Designing a minibinder against an SMI1/KNR4 family protein

The target was an SMI1/KNR4 family protein from Enterobacterales.

Target sequence: MRMANLEKAVNEFTRISKSMGYNINPPYTGKLETYDFGRDISPEQPDFWKQYGSFLRISNGSFADGCVFYGMSGGEDDAGLIEFNNALNIPDFKDETMTGLIVIGGNNTDTFYYDPRTGKWEACDRIGTDRVWESCDSLAELIETQIKMLENG

Starting binder sequence: NELLEEAEELLEEVKELRELFKDDGGDDESKALVSVLTRIINDLEGIIKDLKDEKVDDDDKRRKIHQILQFLKKEYEKIKKFYEKLKKN

The predicted pose of the binder on its target:
């Protein structure tokens, strides 16, 4: 079951994060509403919110060893799902390769996003964003790829 | 180590710029750019940790880190110029 797989993946990521000494974010308890990310992204996005909303209900963002999945809104140490995607709408900082994509996090070398056109959860190169390193059918699977990277050093 | 020194210097500059945006703004663009600067800070802290932990142990990894640092420097300079433009208006 996809939801059971997500909870398992998030709990394992959280265990790794705790073992490294990071603070664990509480669940997001606010409303998960439609949001206009701009950049040709429809505000409804039910498949995105089904999965990413479920993640936020477990942990409002997660971080381990430079690998981050953004919480709903940024704080002192978190870029934030909303704020980071808002920056991509500023004309001076538009990235045409991220048009249509919801950026959800990254690691030192990759950017993570959801692609509404394909339903895929992907990791692309931080610099050469046309190079896709991971292409997953679910958020849980993307998180699992990062768990493997964290465990393998 | 030249890469480590470069990363540490950039980190301090990015932190200073983020404080300037925090001091001047509460508007949506300032909050958004604080978020981008926070991502850059997180990237640099990860790079610094990898360099200190000797995880960057071959030439391909060193080249990639150098490329990322140059990319982050360019992003920082773009944001800094944007800040300077805002101060003029």
């Amino acid at each position: 079951m996809r939801m059971a797989n997500l909870e398992k993946a998030v709990n394992e990521f959280t265990r790794i994060s705790k073992s490294m000494g990071y603070n664990i974010n509480p669940p997001y308890t606010g409303k998960l509403e439609t949001y206009d990310f701009g950049r040709d992204i429809s505000p409804e996005q039910p498949d995105f919110w089904k999965q990413y909303g479920s993640f936020l209900r477990i942990s409002n963002g997660s971080f381990a060893d430079g690998c981050v999945f953004y919480g709903m809104s940024g704080g002192e140490d978190d870029a934030g799902l909303i704020e980071f995607n808002n920056a991509l709408n500023i004309p001076d900082f538009k990235d045409e390769t991220m048009t249509g994509l919801i950026v959800i996090g990254g690691n030192n070398t990759d950017t993570f996003y959801y692609d509404p056109r394909t339903g895929k959860w992907e990791a692309c190169d931080r610099i050469g964003t046309d190079r896709v390193w991971e292409s997953c059918d679910s958020l849980a699977e993307l998180i699992e790829t990062q768990i493997k990277m964290l465990e393998n050093g | 180590n030249e890469l480590l020194e470069e990363a540490e210097e950039l980190l301090e500059e990015v932190k200073e710029l983020r404080e300037l945006f925090k001091d001047d703004g509460g508007d949506d663009e300032s909050k958004a750019l604080v978020s981008v600067l926070t991502r850059i800070i997180n990237d640099l802290e990860g790079i610094i940790k990898d360099l200190k932990d000797e995880k960057v142990d071959d030439d391909d990894k060193r080249r990639k880190i150098h490329q990322i640092l140059q990319f982050l420097k360019k992003e920082y300079e773009k944001i800094k110029k944007f800040y300077e433009k805002l101060k003029k208006n």

All structures and binding effects described here came from computation, and none was measured.

The first round made the change D43F in the binder's second helix, where the aspartate formed a salt bridge with target R126. This was predicted to impair binding severely. The binder could no longer be placed reliably on the target, perhaps because a large, nonpolar ring could neither fit this polar spot nor hydrogen bond there.

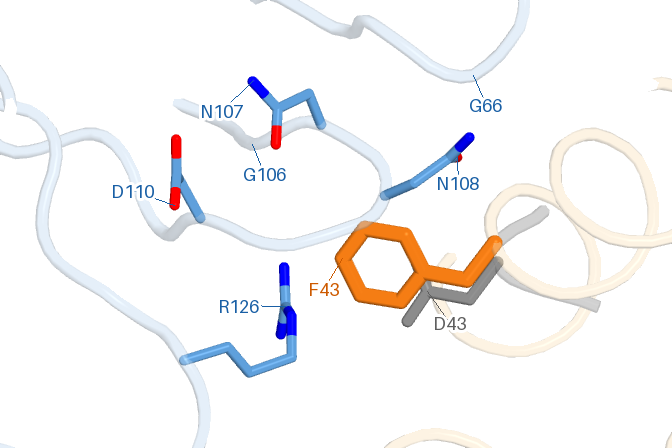
D43F near target N107, N108 and R126, with the old side chain gray, the new one orange and target residues blue. The close-ups each come from a single predicted structure, whose polar contacts are dashed; the text goes by what most predictions agree on, which may be fewer bonds.

Next came A32I, also in the second helix, at an alanine that rested against target N86 and A87. Predicted binding fell sharply, and the complex had no dependable arrangement. The alanine lay against a target helix, where there was probably too little room for a branched side chain.

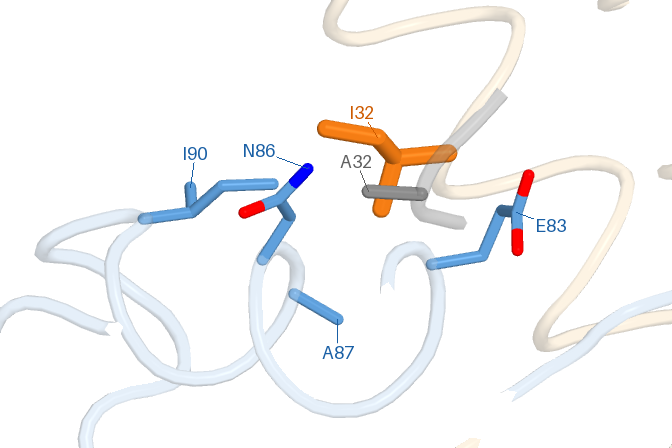
A32I with target E83, N86, A87 and I90.

K55D reversed the charge of a binder loop residue that only grazed target D65. Predicted binding was essentially unchanged, so the starting design remained the current lead. The aspartate made no lasting contact with the target, while binder R18 gained a salt bridge to target D77. Position 55 seemed too peripheral for its charge to matter.

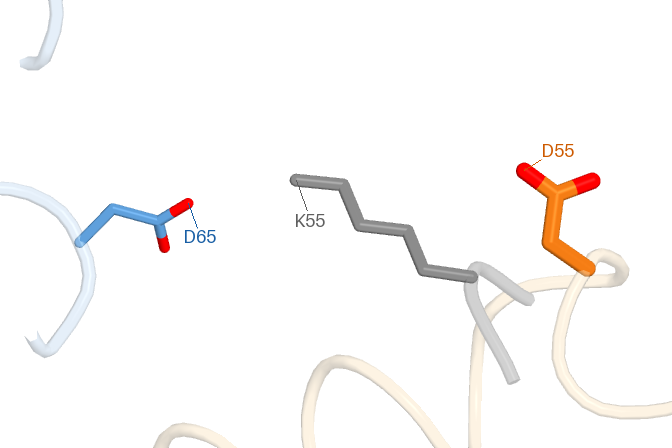
K55D with target D65.

R39D altered a well-connected residue of the second helix. The arginine hydrogen bonded to target Y70 and the backbone of N107 and D110, and lay against F84 and R126 despite sharing the latter's charge. The change was predicted to impair binding. Aspartate kept contact with Y70 and F84 but lost the backbone bonds, suggesting that reach mattered more than relieving the repulsion.

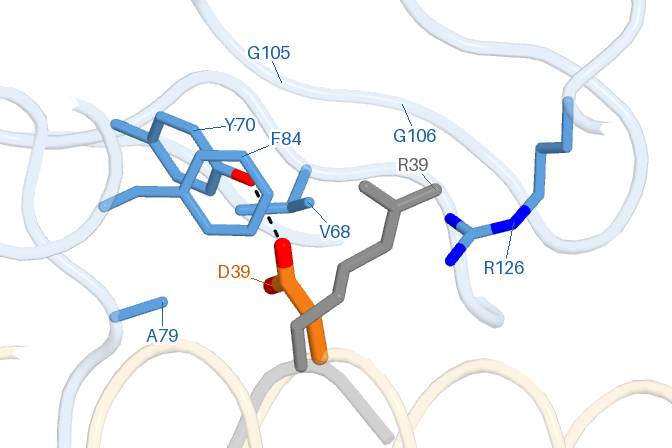
R39D with target Y70, F84 and R126.

R39Q put a neutral amide in place of the same arginine, with its bonds to target Y70, N107 and D110. Binding was again predicted to suffer. Glutamine held on to Y70 and F84 but also missed the backbone bonds, which probably required arginine's length and hydrogen bond donors.

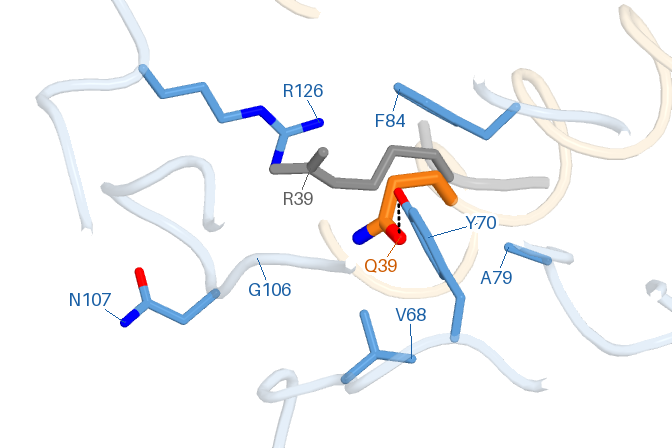
R39Q with target Y70, F84, N107 and R126.

In the binder's third helix, K64E replaced a lysine that leaned on target T109 and formed a salt bridge with D125, near the like-charged R131. The prediction was for weaker binding. Glutamate hardly reached T109, and binder I68 lost its own contact with that residue. Giving up the pairing with D125 was a likely cause.

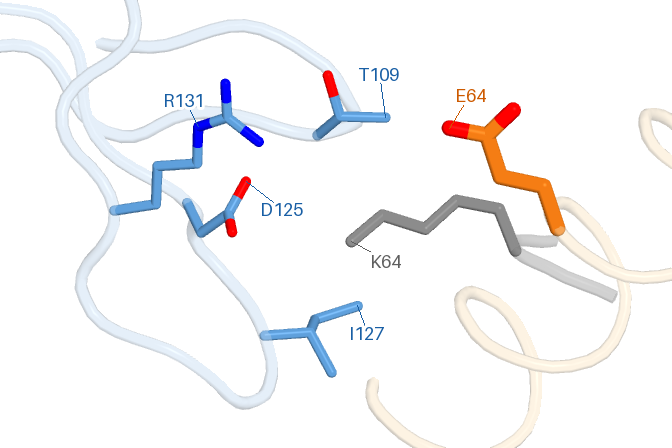
K64E with target T109, D125 and R131.

Q67Y, a turn along that helix, enlarged a residue that just brushed target I127. It was predicted to impair binding. The tyrosine did settle against I127, but binder K64 lost its salt bridge to D125 and binder I68 left T109. The new contact apparently came at the expense of neighboring ones.

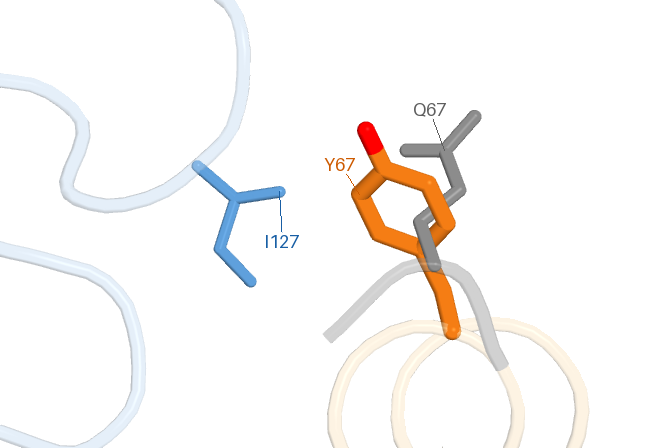
Q67Y with target I127.

Back in the second helix, S35N changed a serine that hydrogen bonded to the backbone of target A79 and F84 and nestled against A79 and E83. A large loss of binding was predicted. Asparagine still touched A79 and E83, but it traded the original hydrogen bonds for a bond to the G80 backbone. The site seemed closely fitted to a small hydroxyl side chain.

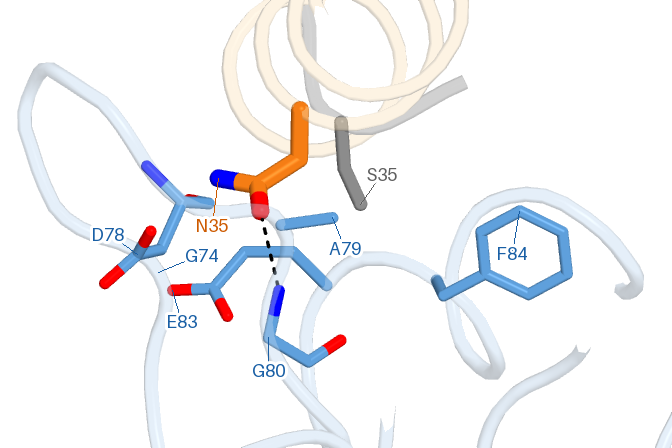
S35N with target A79, G80, E83 and F84.

K64Y tested an aromatic ring in place of the lysine that paired with target D125 and touched T109. Modelled binding weakened. Tyrosine lay against T109 and hydrogen bonded to its backbone, but like glutamate it could not form the salt bridge. Both results pointed to a need for positive charge here.

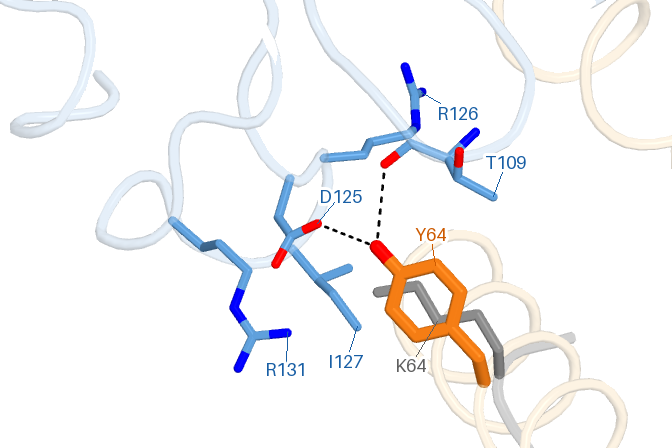
K64Y with target T109, D125 and R131.

S35M exchanged the serine bonded to the target's A79 and F84 backbone for a flexible, nonpolar residue. This was predicted to impair binding greatly. Methionine touched G74, A79 and E83 without hydrogen bonding, and the added surface evidently did not make up for the serine's polar fit.

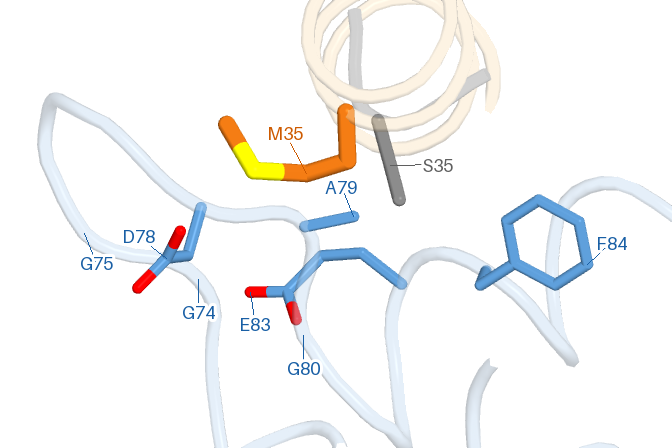
S35M with target G74, A79, E83 and F84.

E29D shortened a residue near the start of the second helix that rested on target I90. The change made no appreciable difference to predicted binding and was not kept. Aspartate touched I90 too, so the extra length of glutamate appeared dispensable.

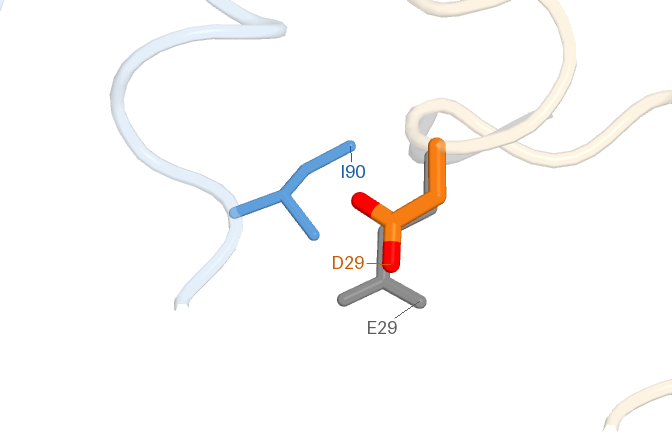
E29D with target I90.

S35R placed a long, positive side chain where the serine bonded to the target backbone and touched acidic E83. Predicted binding dropped steeply, and no trustworthy placement of the binder emerged. Every replacement tried here was larger than serine, which made crowding a plausible common cause.

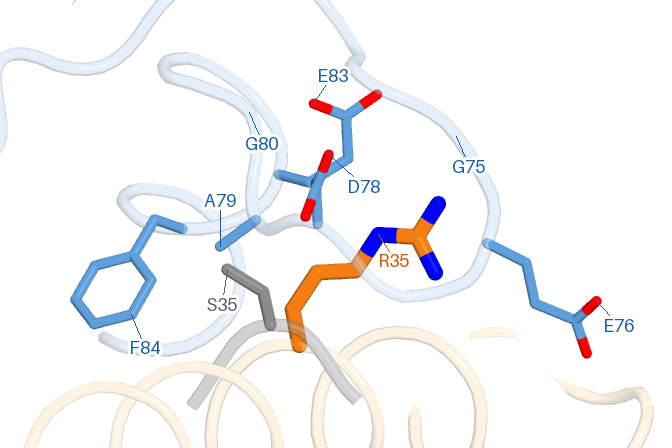
S35R with target D78, A79, E83 and F84.

L72Q made a third-helix leucine polar, at a position in only slight contact with target R126. The change was predicted to impair binding. Glutamine touched R126 just as lightly, and binder K49 lost its salt bridge to target D65. The local contacts did not explain the result, though leucine may have helped hold the binder's helices together.

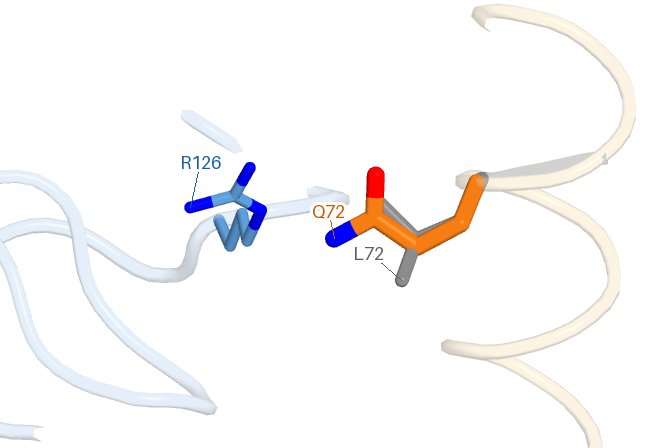
L72Q with target R126.

R39T substituted a short, branched residue for the arginine that reached target Y70, F84 and the backbone of N107 and D110. Weaker binding was predicted. Threonine merely skimmed Y70, A79, F84 and R126, and the binder's K22, K64 and I68 lost contacts as well. As with aspartate and glutamine, the side chain seemed too short for the job.

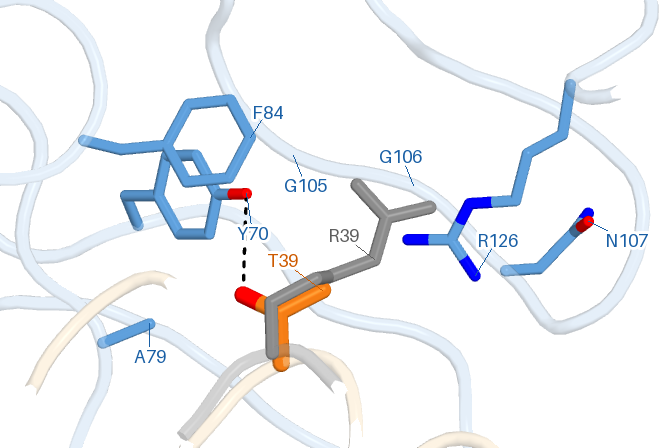
R39T with target Y70, A79, F84 and R126.

I47H changed a residue late in the second helix that made only glancing contact with target N108. It was predicted to improve binding, and this design became the current lead. Histidine lay against N108 and hydrogen bonded to its backbone, although binder K22 lost its salt bridge to target E76. A polar ring probably suited this loop because it offered a hydrogen bond that isoleucine could not.

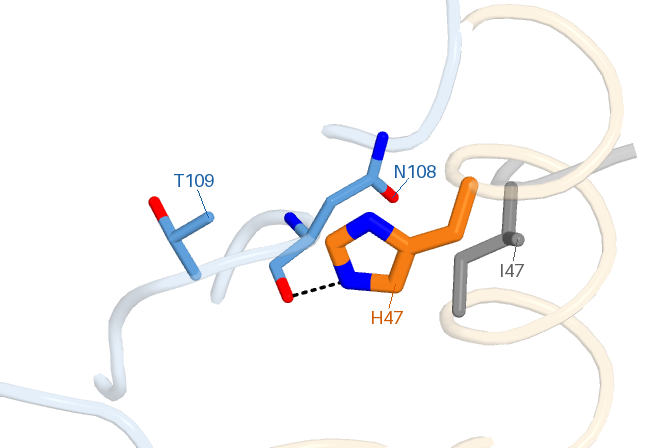
I47H with target N108 and T109.

With H47 in place, G46F added a ring at the neighboring glycine, which scarcely met target N108. Binding was predicted to be far weaker than for the current lead. Phenylalanine pressed against D65 and N108, and binder A32 and R39 gained contacts. However, H47 lost its backbone hydrogen bond, K64 its salt bridge and I68 its contact with T109. The ring likely forced the binder to shift against the target's loops.

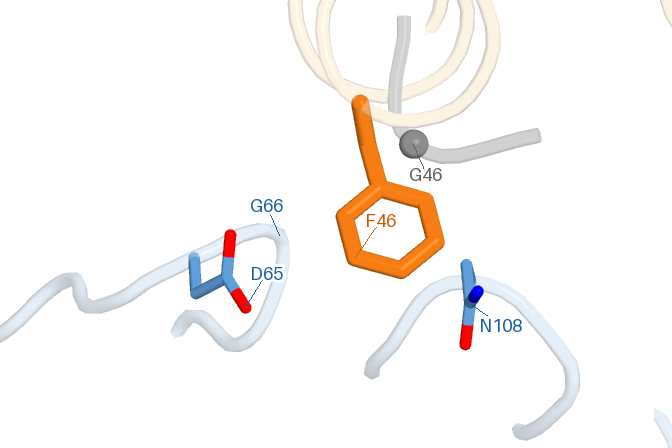
G46F with target D65, G66 and N108.

D43N, also made on the H47 design, swapped the aspartate paired with target R126 for its neutral amide. The change was predicted to improve binding and was carried forward in the current lead. Asparagine hydrogen bonded to both R126 and the N107 backbone, the latter a partner that binder R39 gave up. R39 gained contact with target T111, binder E75 formed a salt bridge with R126, and binder K78 bonded to the D92 backbone. Together with D43F, this suggested that the position needed a compact polar group rather than a charge, ideally one that both donates and accepts hydrogen bonds.

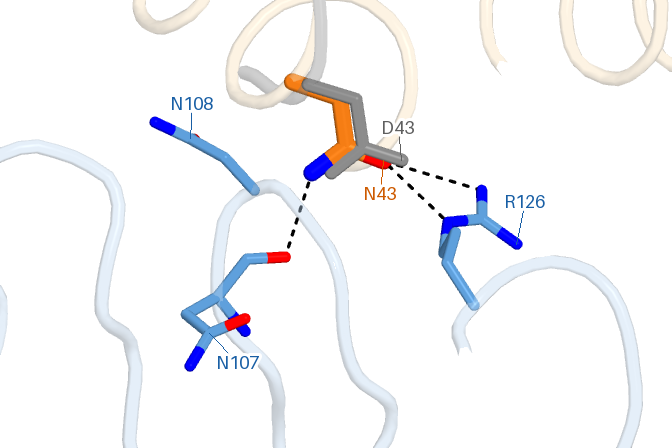
D43N with target N107, N108 and R126.

I68V trimmed a third-helix isoleucine that touched target T109 and I127 in the current lead. Predicted binding declined, and the isoleucine was retained. Valine kept I127 but lost T109, while binder K64 gained contact with T109 and binder S35 bonded to the G80 backbone. Isoleucine's extra carbon probably let it span both target residues.

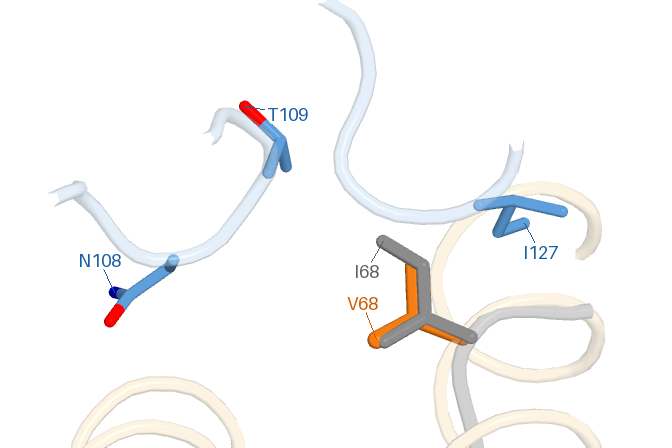
I68V with target N108, T109 and I127.

The best design overall carried I47H and D43N. It was predicted to bind better than the starting design, and its interface was modelled with confidence.

Final binder sequence: NELLEEAEELLEEVKELRELFKDDGGDDESKALVSVLTRIINNLEGHIKDLKDEKVDDDDKRRKIHQILQFLKKEYEKIKKFYEKLKKN

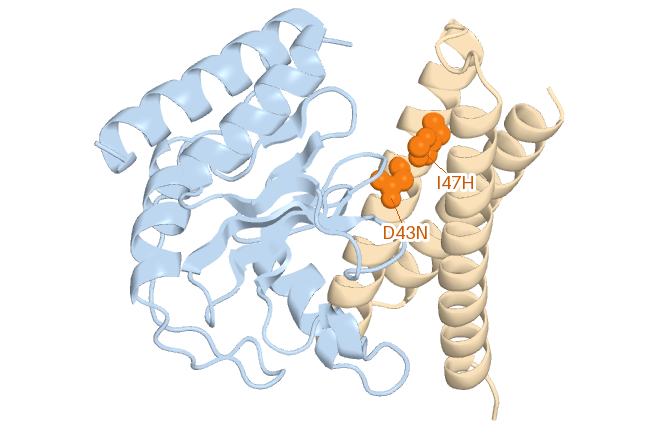
The whole final complex, with the target pale blue, the binder pale orange and the side chains that differ from the start as orange spheres.

For this target, the predictions favored a binder whose second helix fitted closely and hydrogen bonded to exposed target backbone. They called for small residues at binder positions 32, 35 and 46, namely alanine against target N86 and A87, serine beside A79, E83 and F84, and glycine near N108. Position 39 did best with a long arginine reaching D110, while asparagine at 43 and histidine at 47 suited the backbone of N107 and N108.

In the third helix, they favored lysine at 64 for target D125, isoleucine at 68 for T109 and I127, and leucine at 72. Binder L33, V36, F71, I79 and F82 supplied nonpolar contact with target F84, I90, F93 and I127, but were never varied. Positions 29 and 55 tolerated the changes tried. The predictions argued against added bulk at 32, 35, 43, 46 and 67, shorter side chains at 39 and 68, and loss of the positive charge at 64.